Nanobody variants against a DUF4440 domain-containing protein

The target was a DUF4440 domain-containing protein from Planococcaceae, and the binder was a nanobody (VHH) of 123 residues.

Target sequence: MESLHEQFLALENSHLAPAARESNFRMAEILDDEFWEFGSSGGICRRSDFDSGYALQEDDFRISRFEAKELGPEAVLTMYTLENRTTGAWSHRSSVWKKRSDGWKLFFHQGTKTDGFKKWE

Starting nanobody: EVQLVESGGGLVKPGGSLRLSCAASGFTFSVSTMAWFRQAPGKEREFVSAITRRGRTYYADSVKGRFTISRDNAKNSLYLQMNSLRAEDTAVYYCARLEGSWVPLKDDGDYYWGQGTLVTVSS

The predicted pose of the binder on its target:
């Protein structure tokens, strides 16, 4: 049995990692039907923005300082620091995951730019 | 930091051609999906074209067959060859790089933007 930490770290990596497919099939396995995001560059993205198609971005992301907290039996909050090694950018991230009949789905994601790595106590 | 600088805009007559360039710095260009967007006066910014790291291309229906996106990874540069230009193509053209793993082929998203270059198609 995976710990909460192990399970949700793997889920976060699954939506950040490069994918070999360019199809909506894989996206439906990860993104909730009501998914939306505030991006670290200030953009807003909703699940419906991909209905006409999408492409993949294969950035080299590194997660650190990962925490996961149960908000209830069907909701988990994740919080972490993200390094984009492709661009040199850093951000702090949070996600809300929701449990659906076919698994855990990314419901909400937010990134906040930071000037560099900052240790938490 | 990601920086994108567009050039090559100008005034051209209908039926003419222009080639836009985007100089990229501050990231590994060769593995990035890059895009062109445009914004006409009084309108929302709209998707024009995208190219993936492997060279797969995407075009808005309004420009298919007339515009060609390309990249030169050795020069960290993105290009848009615009042929058979029409008055409707008049806009500020923006080079864009997506921040994230999924790139929507439409006008919304979390992008790094250039400052834009003006293309005017007029008699």

The site centred on the target loop from Gly53 to Asp59, which offered exposed backbone and ended in two acidic residues. It also took in a hydrophobic patch formed by target Met27, Phe50, Tyr54 and Leu56, and a stretch rich in glycine and serine from Gly39 to Cys45. The starting nanobody engaged it mainly through CDR3, its third binding loop, which paired with the target backbone and laid Trp102 against the patch. Numbering is sequential along each chain and follows no antibody scheme.

All structures and binding changes here were computed, and none was measured. Each variant was made from the baseline, meaning the best design up to that point, and compared with it.

1. V103I was predicted to be tolerated, and the baseline stayed as it was. Binder Val103, in CDR3, formed a main-chain hydrogen bond with target Ala55, and isoleucine kept that bond while adding some packing against the same residue. Elsewhere, contact with target Thr87 shifted from binder Val2 and Phe27 to Val31. Both side chains are branched at the beta carbon and suit an extended backbone, which may explain why they served about equally well.

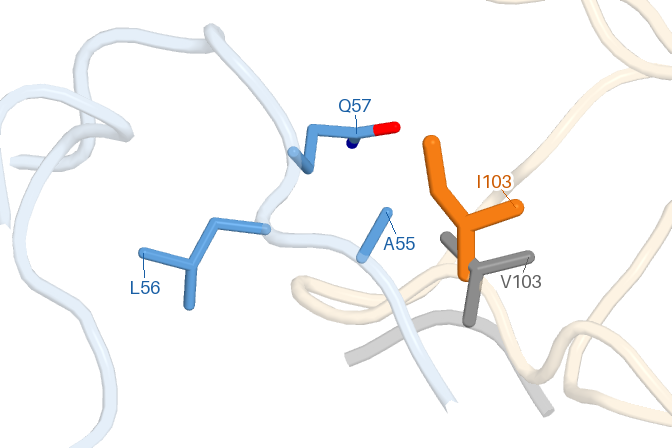
The V103I swap beside target Ala55, Leu56 and Gln57, with the old side chain in gray, the new one in orange and target residues in blue. Here and below, any dashes link polar atoms that lie close in one sampled model; the description keeps to bonds found in a majority of the models.

2. R97T was predicted to impair binding and was dropped. Binder Arg97, at the start of CDR3, had formed a salt bridge with target Asp59. With threonine there, the nanobody could not be placed reliably on the target. A short, neutral side chain has neither the reach nor the charge of arginine, so loss of the ion pair was the likely cause.

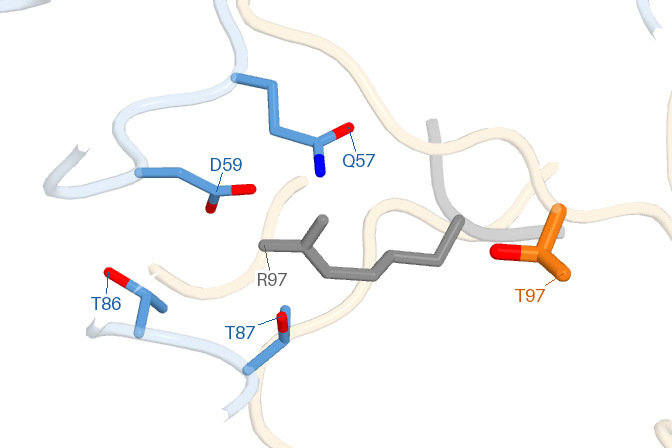
The R97T swap with target Gln57, Asp59, Thr86 and Thr87.

3. With L105Y+Y111F, predicted binding was weaker, and neither CDR3 swap was kept. Binder Leu105 had rested against target Gly53 and Tyr54 and shared a backbone hydrogen bond with Gly53, whereas binder Tyr111 had only grazed target Ser41. The variant gave no dependable model of the complex. The larger role of Leu105 made its replacement the more plausible cause, but the two swaps were not separated.

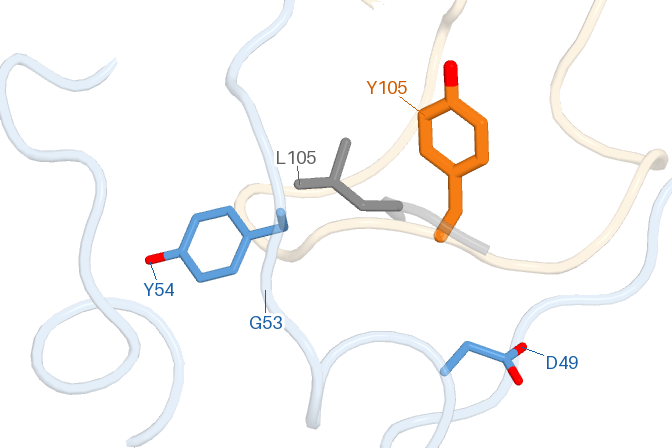
The L105Y swap, laid onto the baseline pose, with target Asp49, Gly53 and Tyr54.

4. R56N+L105S was expected to reduce affinity, so the starting design remained the baseline. Binder Arg56, in CDR2, had no consistent target contact at this stage, while serine at 105 removed most of the hydrocarbon that had met target Gly53 and Tyr54. The variant's binding position was uncertain. Lost packing was a reasonable explanation, although a contribution from R56N could not be excluded.

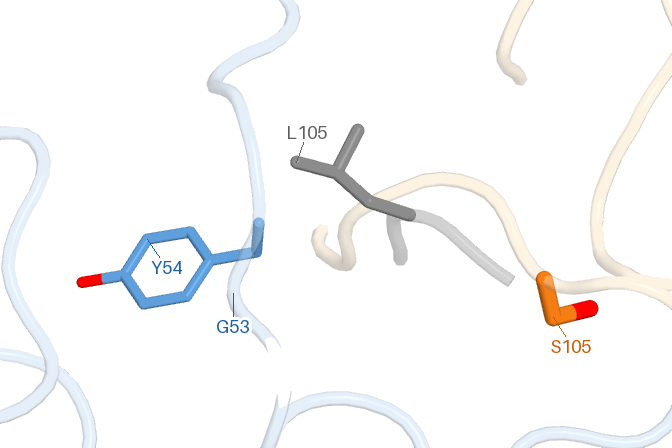
The L105S swap, laid onto the baseline pose, with target Gly53 and Tyr54.

5. G26S left predicted binding about the same and was not adopted. This CDR1 position lay at the rim of the interface, where glycine and serine alike only brushed target Thr87. Binder Trp102 picked up a contact with target Pro18, without evident benefit. There appeared to be room for a small polar side chain at 26, but little for it to do.

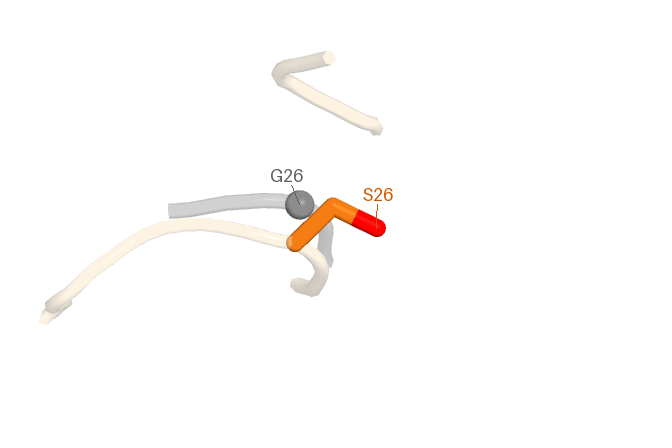
The G26S swap, with no target residue near enough to be drawn.

6. D108T+D110N was predicted to improve binding greatly and became the baseline. In CDR3, Asp108 had hardly reached target Ile44, whereas Thr108 made a main-chain hydrogen bond with it and packed against target Asp49. Binder Asp110 had hydrogen bonded to the target backbone from Ser40 to Gly43, and Asn110 concentrated on Gly43. The salt bridge from binder Glu99 to target Arg93 was lost, as was the bond from binder Ser101 to target His15. Removing negative charge near an acidic surface, together with the new backbone pairing, may have outweighed those losses. This variant alone could not apportion the gain between the swaps.

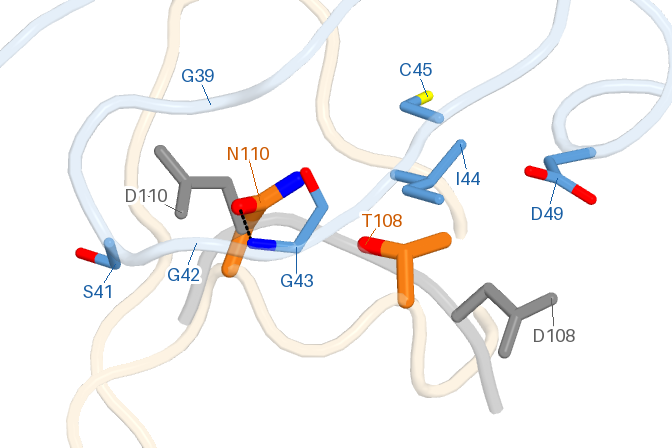
The D108T+D110N swaps with target Gly39, Ser41, Gly42, Gly43, Ile44, Cys45 and Asp49.

7. L105I made the modelled interaction much weaker and was rejected. Isoleucine preserved the backbone bond to target Gly53, but its packing moved from target Gly53 and Tyr54 to Tyr54 and Ala55. In CDR2, binder Arg54 lost a salt bridge with target Glu58, and binder Tyr58 lost contact with target Ala55. Leucine and isoleucine are equal in size and differ in where they branch, so the result suggested a sensitivity to shape.

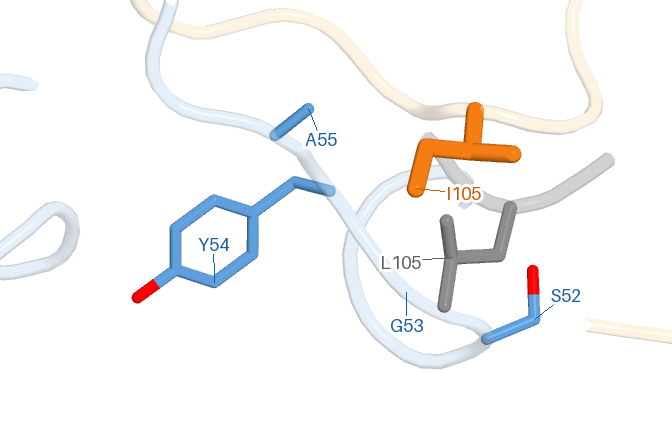
The L105I swap with target Ser52, Gly53, Tyr54 and Ala55.

8. R97S was predicted to be severely damaging, and the baseline kept its arginine. Serine could not reproduce the salt bridge from binder Arg97 to target Asp59, and no trustworthy bound arrangement emerged. Together with the threonine variant, this suggested that a small hydroxyl side chain was no substitute for a long, positively charged one here.

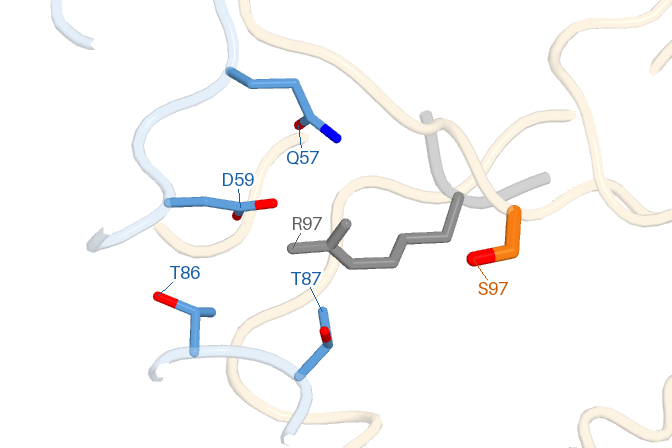
The R97S swap with target Gln57, Asp59, Thr86 and Thr87.

9. L98F was expected to enhance affinity and was carried forward. This CDR3 residue hydrogen bonded to target Gln57 through its backbone both before and after the swap. The differences lay around it: binder Thr33 now packed against Gln57 and the backbone of binder Gly100 bonded to it, while binder Pro104 lost contact with target Asp49. The ring gained no target contact of its own, so it may have acted indirectly by settling the binder loops around Gln57.

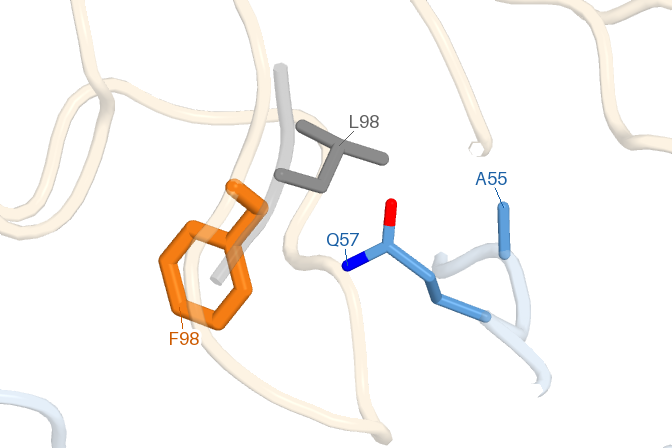
The L98F swap with target Ala55 and Gln57.

10. L105I, made on the baseline containing Phe98, was predicted to impair binding sharply and was discarded. Isoleucine retained both the backbone bond to target Gly53 and the packing against target Gly53 and Tyr54. Only the contact between binder Thr33 and target Gln57 disappeared, and the contacts did not account for so large a penalty.

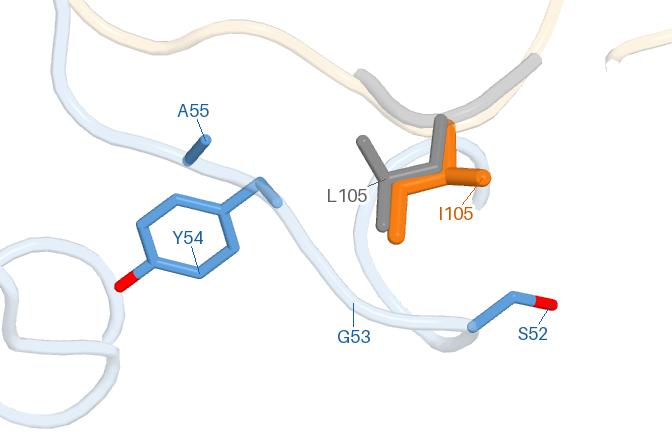
The L105I swap beside target Ser52, Gly53, Tyr54 and Ala55.

11. With R54Y, the modelled interaction got stronger, and the variant became the baseline. Binder Arg54, in CDR2, had formed a salt bridge with target Glu58, and tyrosine replaced this with a hydrogen bond and packing against the same residue. The gain came even though binder Leu105 lost its backbone bond to target Gly53 and binder Glu99 moved close to the like-charged target Glu37. Since binder Arg53 also paired with Glu58, a ring with a polar tip may have offered more than a second positive charge.

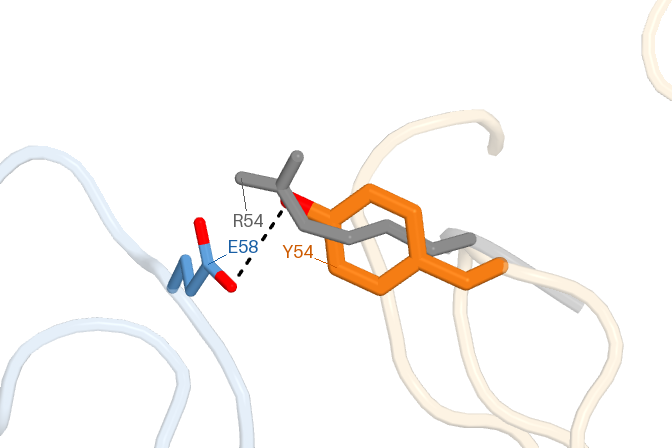
The R54Y swap with target Glu58.

12. N110D was predicted to be tolerated, with no clear change in binding, and Asn110 stayed. Asparagine had lain against target Gly39 and Gly43 and bonded to the Gly43 backbone. Aspartate also bonded to the backbone of target Ser40 and Ser41, but brought its charge near target Glu37. Binder Glu99 meanwhile gave up those same backbone partners and its own proximity to Glu37, so the two acids seemed to trade roles. Because restoring Asp110 made little difference, D108T probably supplied most of the gain in variant 6, although the baseline had changed since then.

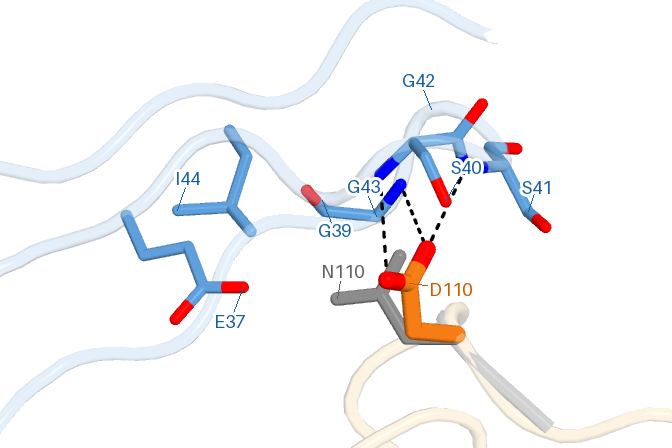
The N110D swap with target Glu37 and the stretch from Gly39 to Ile44.

13. S101F was expected to reduce affinity substantially and was not kept. Binder Ser101, in CDR3, had hydrogen bonded to the backbone of target Leu16 and sat against target Pro18. Phenylalanine lost both interactions and retained only the main-chain bond with target Gln57, while binder Thr33 stopped packing against that glutamine. The position appeared to need a small hydrogen-bonding side chain, a role that a bulky nonpolar ring could not fill.

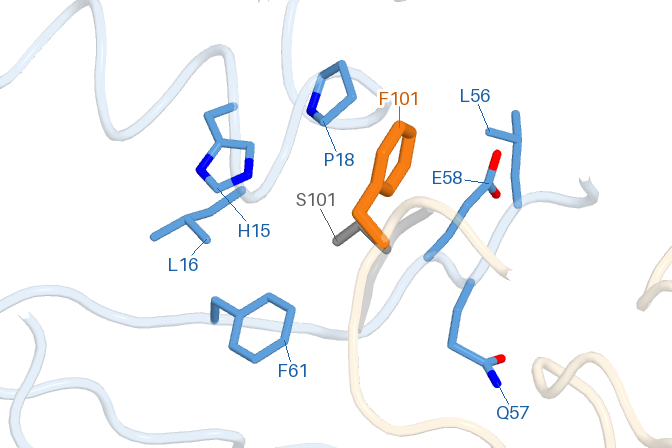
The S101F swap with target His15, Leu16, Pro18, Leu56, Gln57, Glu58 and Phe61.

14. For L105I on the baseline carrying R54Y, predicted binding was far weaker, and leucine was retained. On contacts alone the variant looked sound: isoleucine kept the packing against target Gly53 and Tyr54, added Ala55 and restored the backbone bond to Gly53. Changes elsewhere were mixed, with binder Glu99 regaining its salt bridge to target Arg93, and binder Thr33 and Thr108 losing packing against target Gln57 and Cys45, respectively. A large penalty on three different baselines suggested that beta branching suited this part of CDR3 poorly, though the contacts did not establish why.

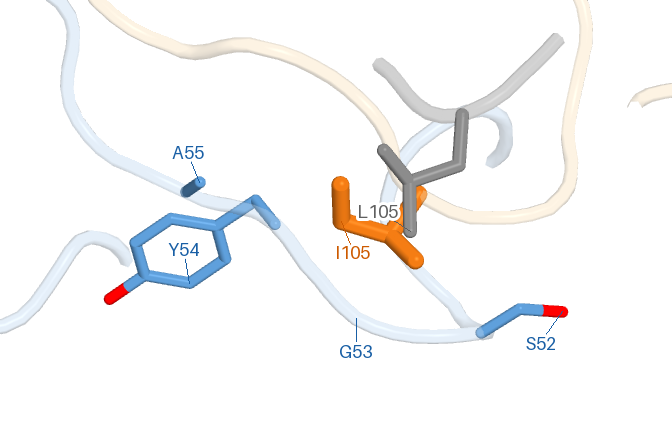
The L105I swap alongside target Ser52, Gly53, Tyr54 and Ala55.

15. Y54N+V103L was predicted to be damaging, leaving the baseline unchanged. Binder Tyr54 had bonded to and packed against target Glu58, whereas the shorter asparagine made no lasting target contact. Leucine at binder position 103 kept valine's backbone bond and packing with target Ala55. Losing the hold on Glu58 was the more visible explanation, but neither swap was tested alone, and leucine may have carried a cost too.

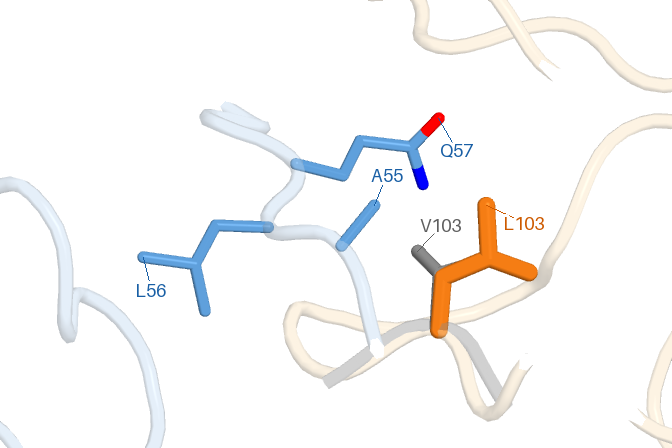
The V103L swap with target Ala55, Leu56 and Gln57.

16. T28S had no appreciable effect on predicted affinity and was not carried forward. Threonine and serine at this CDR1 position made the same main-chain hydrogen bond with target Thr86, and the other contacts were unchanged. The methyl group of threonine therefore seemed dispensable, as is often the case when a residue interacts through its backbone.

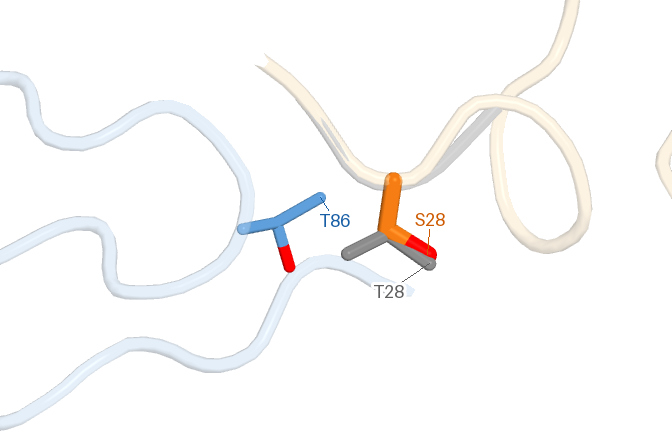
The T28S swap with target Thr86.

17. With V103F, the modelled interaction got much weaker, and valine stayed. Phenylalanine still made the backbone bond and packing contact with target Ala55. Elsewhere, binder Glu99 lost a bond to the backbone of target Ser40, while binder Ser101 gained packing against target Leu16 and binder Leu105 regained its bond to target Gly53. These shifts did not explain the size of the drop. As isoleucine had been tolerated, the ring may have been too bulky for a position where the two backbones ran together.

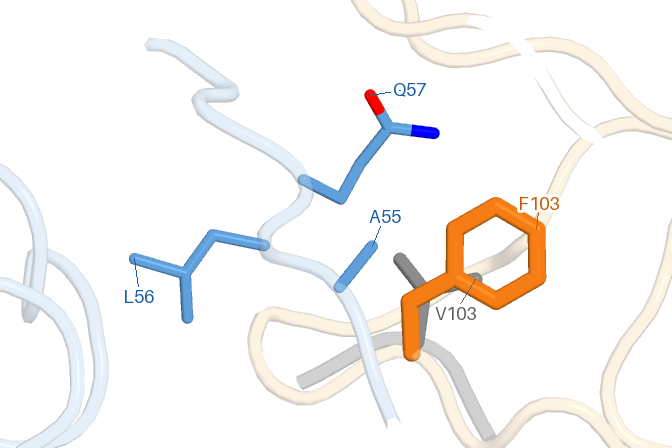
The V103F swap with target Ala55, Leu56 and Gln57.

18. T33N was predicted to impair binding severely and was rejected. Binder Thr33, in CDR1, had hydrogen bonded to the backbone of target Leu56, and had engaged target Gln57 through both packing and a bond from its own backbone. The asparagine variant could not be positioned with confidence. Asparagine can also form hydrogen bonds, but its polar group lies farther out and it lacks a methyl group, so it probably could not match the fit of threonine.

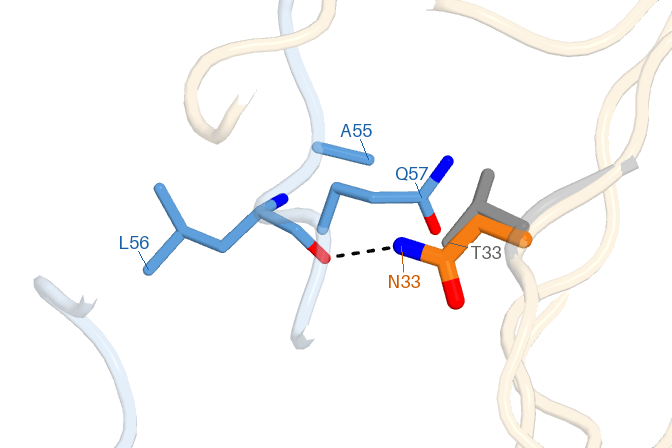
The T33N swap with target Ala55, Leu56 and Gln57.

The best design overall was variant 11, which carried R54Y+L98F+D108T+D110N relative to the start. Its predicted binding was far stronger than that of the starting nanobody, and its interface was modelled with confidence.

Final nanobody: EVQLVESGGGLVKPGGSLRLSCAASGFTFSVSTMAWFRQAPGKEREFVSAITRYGRTYYADSVKGRFTISRDNAKNSLYLQMNSLRAEDTAVYYCARFEGSWVPLKDTGNYYWGQGTLVTVSS

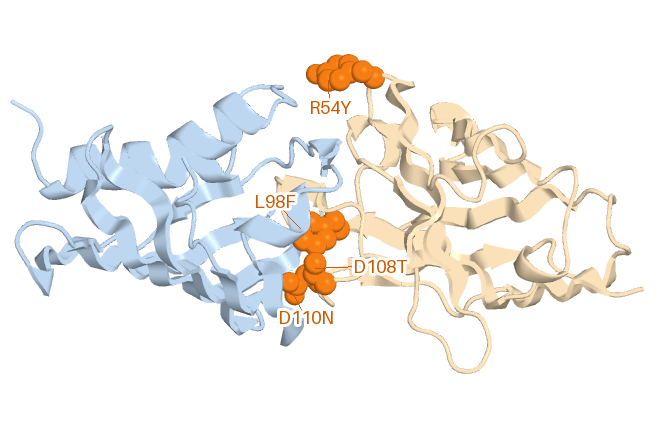
The whole final complex, with the target in pale blue, the binder in pale orange and the side chains that differ from the start as orange spheres.

The predictions favored a binder that followed the backbone of the target's Gly53 to Asp59 loop and surrounded its Gln57. In the final model, binder Ser101 and Val103 supplied the main-chain pairing, and Trp102 covered the hydrophobic patch. Binder Arg53, Arg56, Arg97 and Lys106 met target Glu58, Glu22, Asp59 and Asp49, respectively. Of those basic residues only Arg97 was swapped alone, and Trp102 was never varied, so the case for the other three and for the tryptophan rested on modelled contacts.

The preferred binder side chains were threonine at 33, arginine at 97, a small hydrogen-bonding serine at 101, valine or isoleucine at 103, and leucine in particular at 105. Predicted gains came with tyrosine at 54, phenylalanine at 98 and, most probably, neutral threonine in place of aspartate at 108, near target Asp49. Positions 26, 28 and 110 accepted the conservative swaps tried. The predictions argued against short neutral residues at 97, bulky rings at 101 or 103, asparagine at 33 and isoleucine at 105, even where a model kept most of its contacts.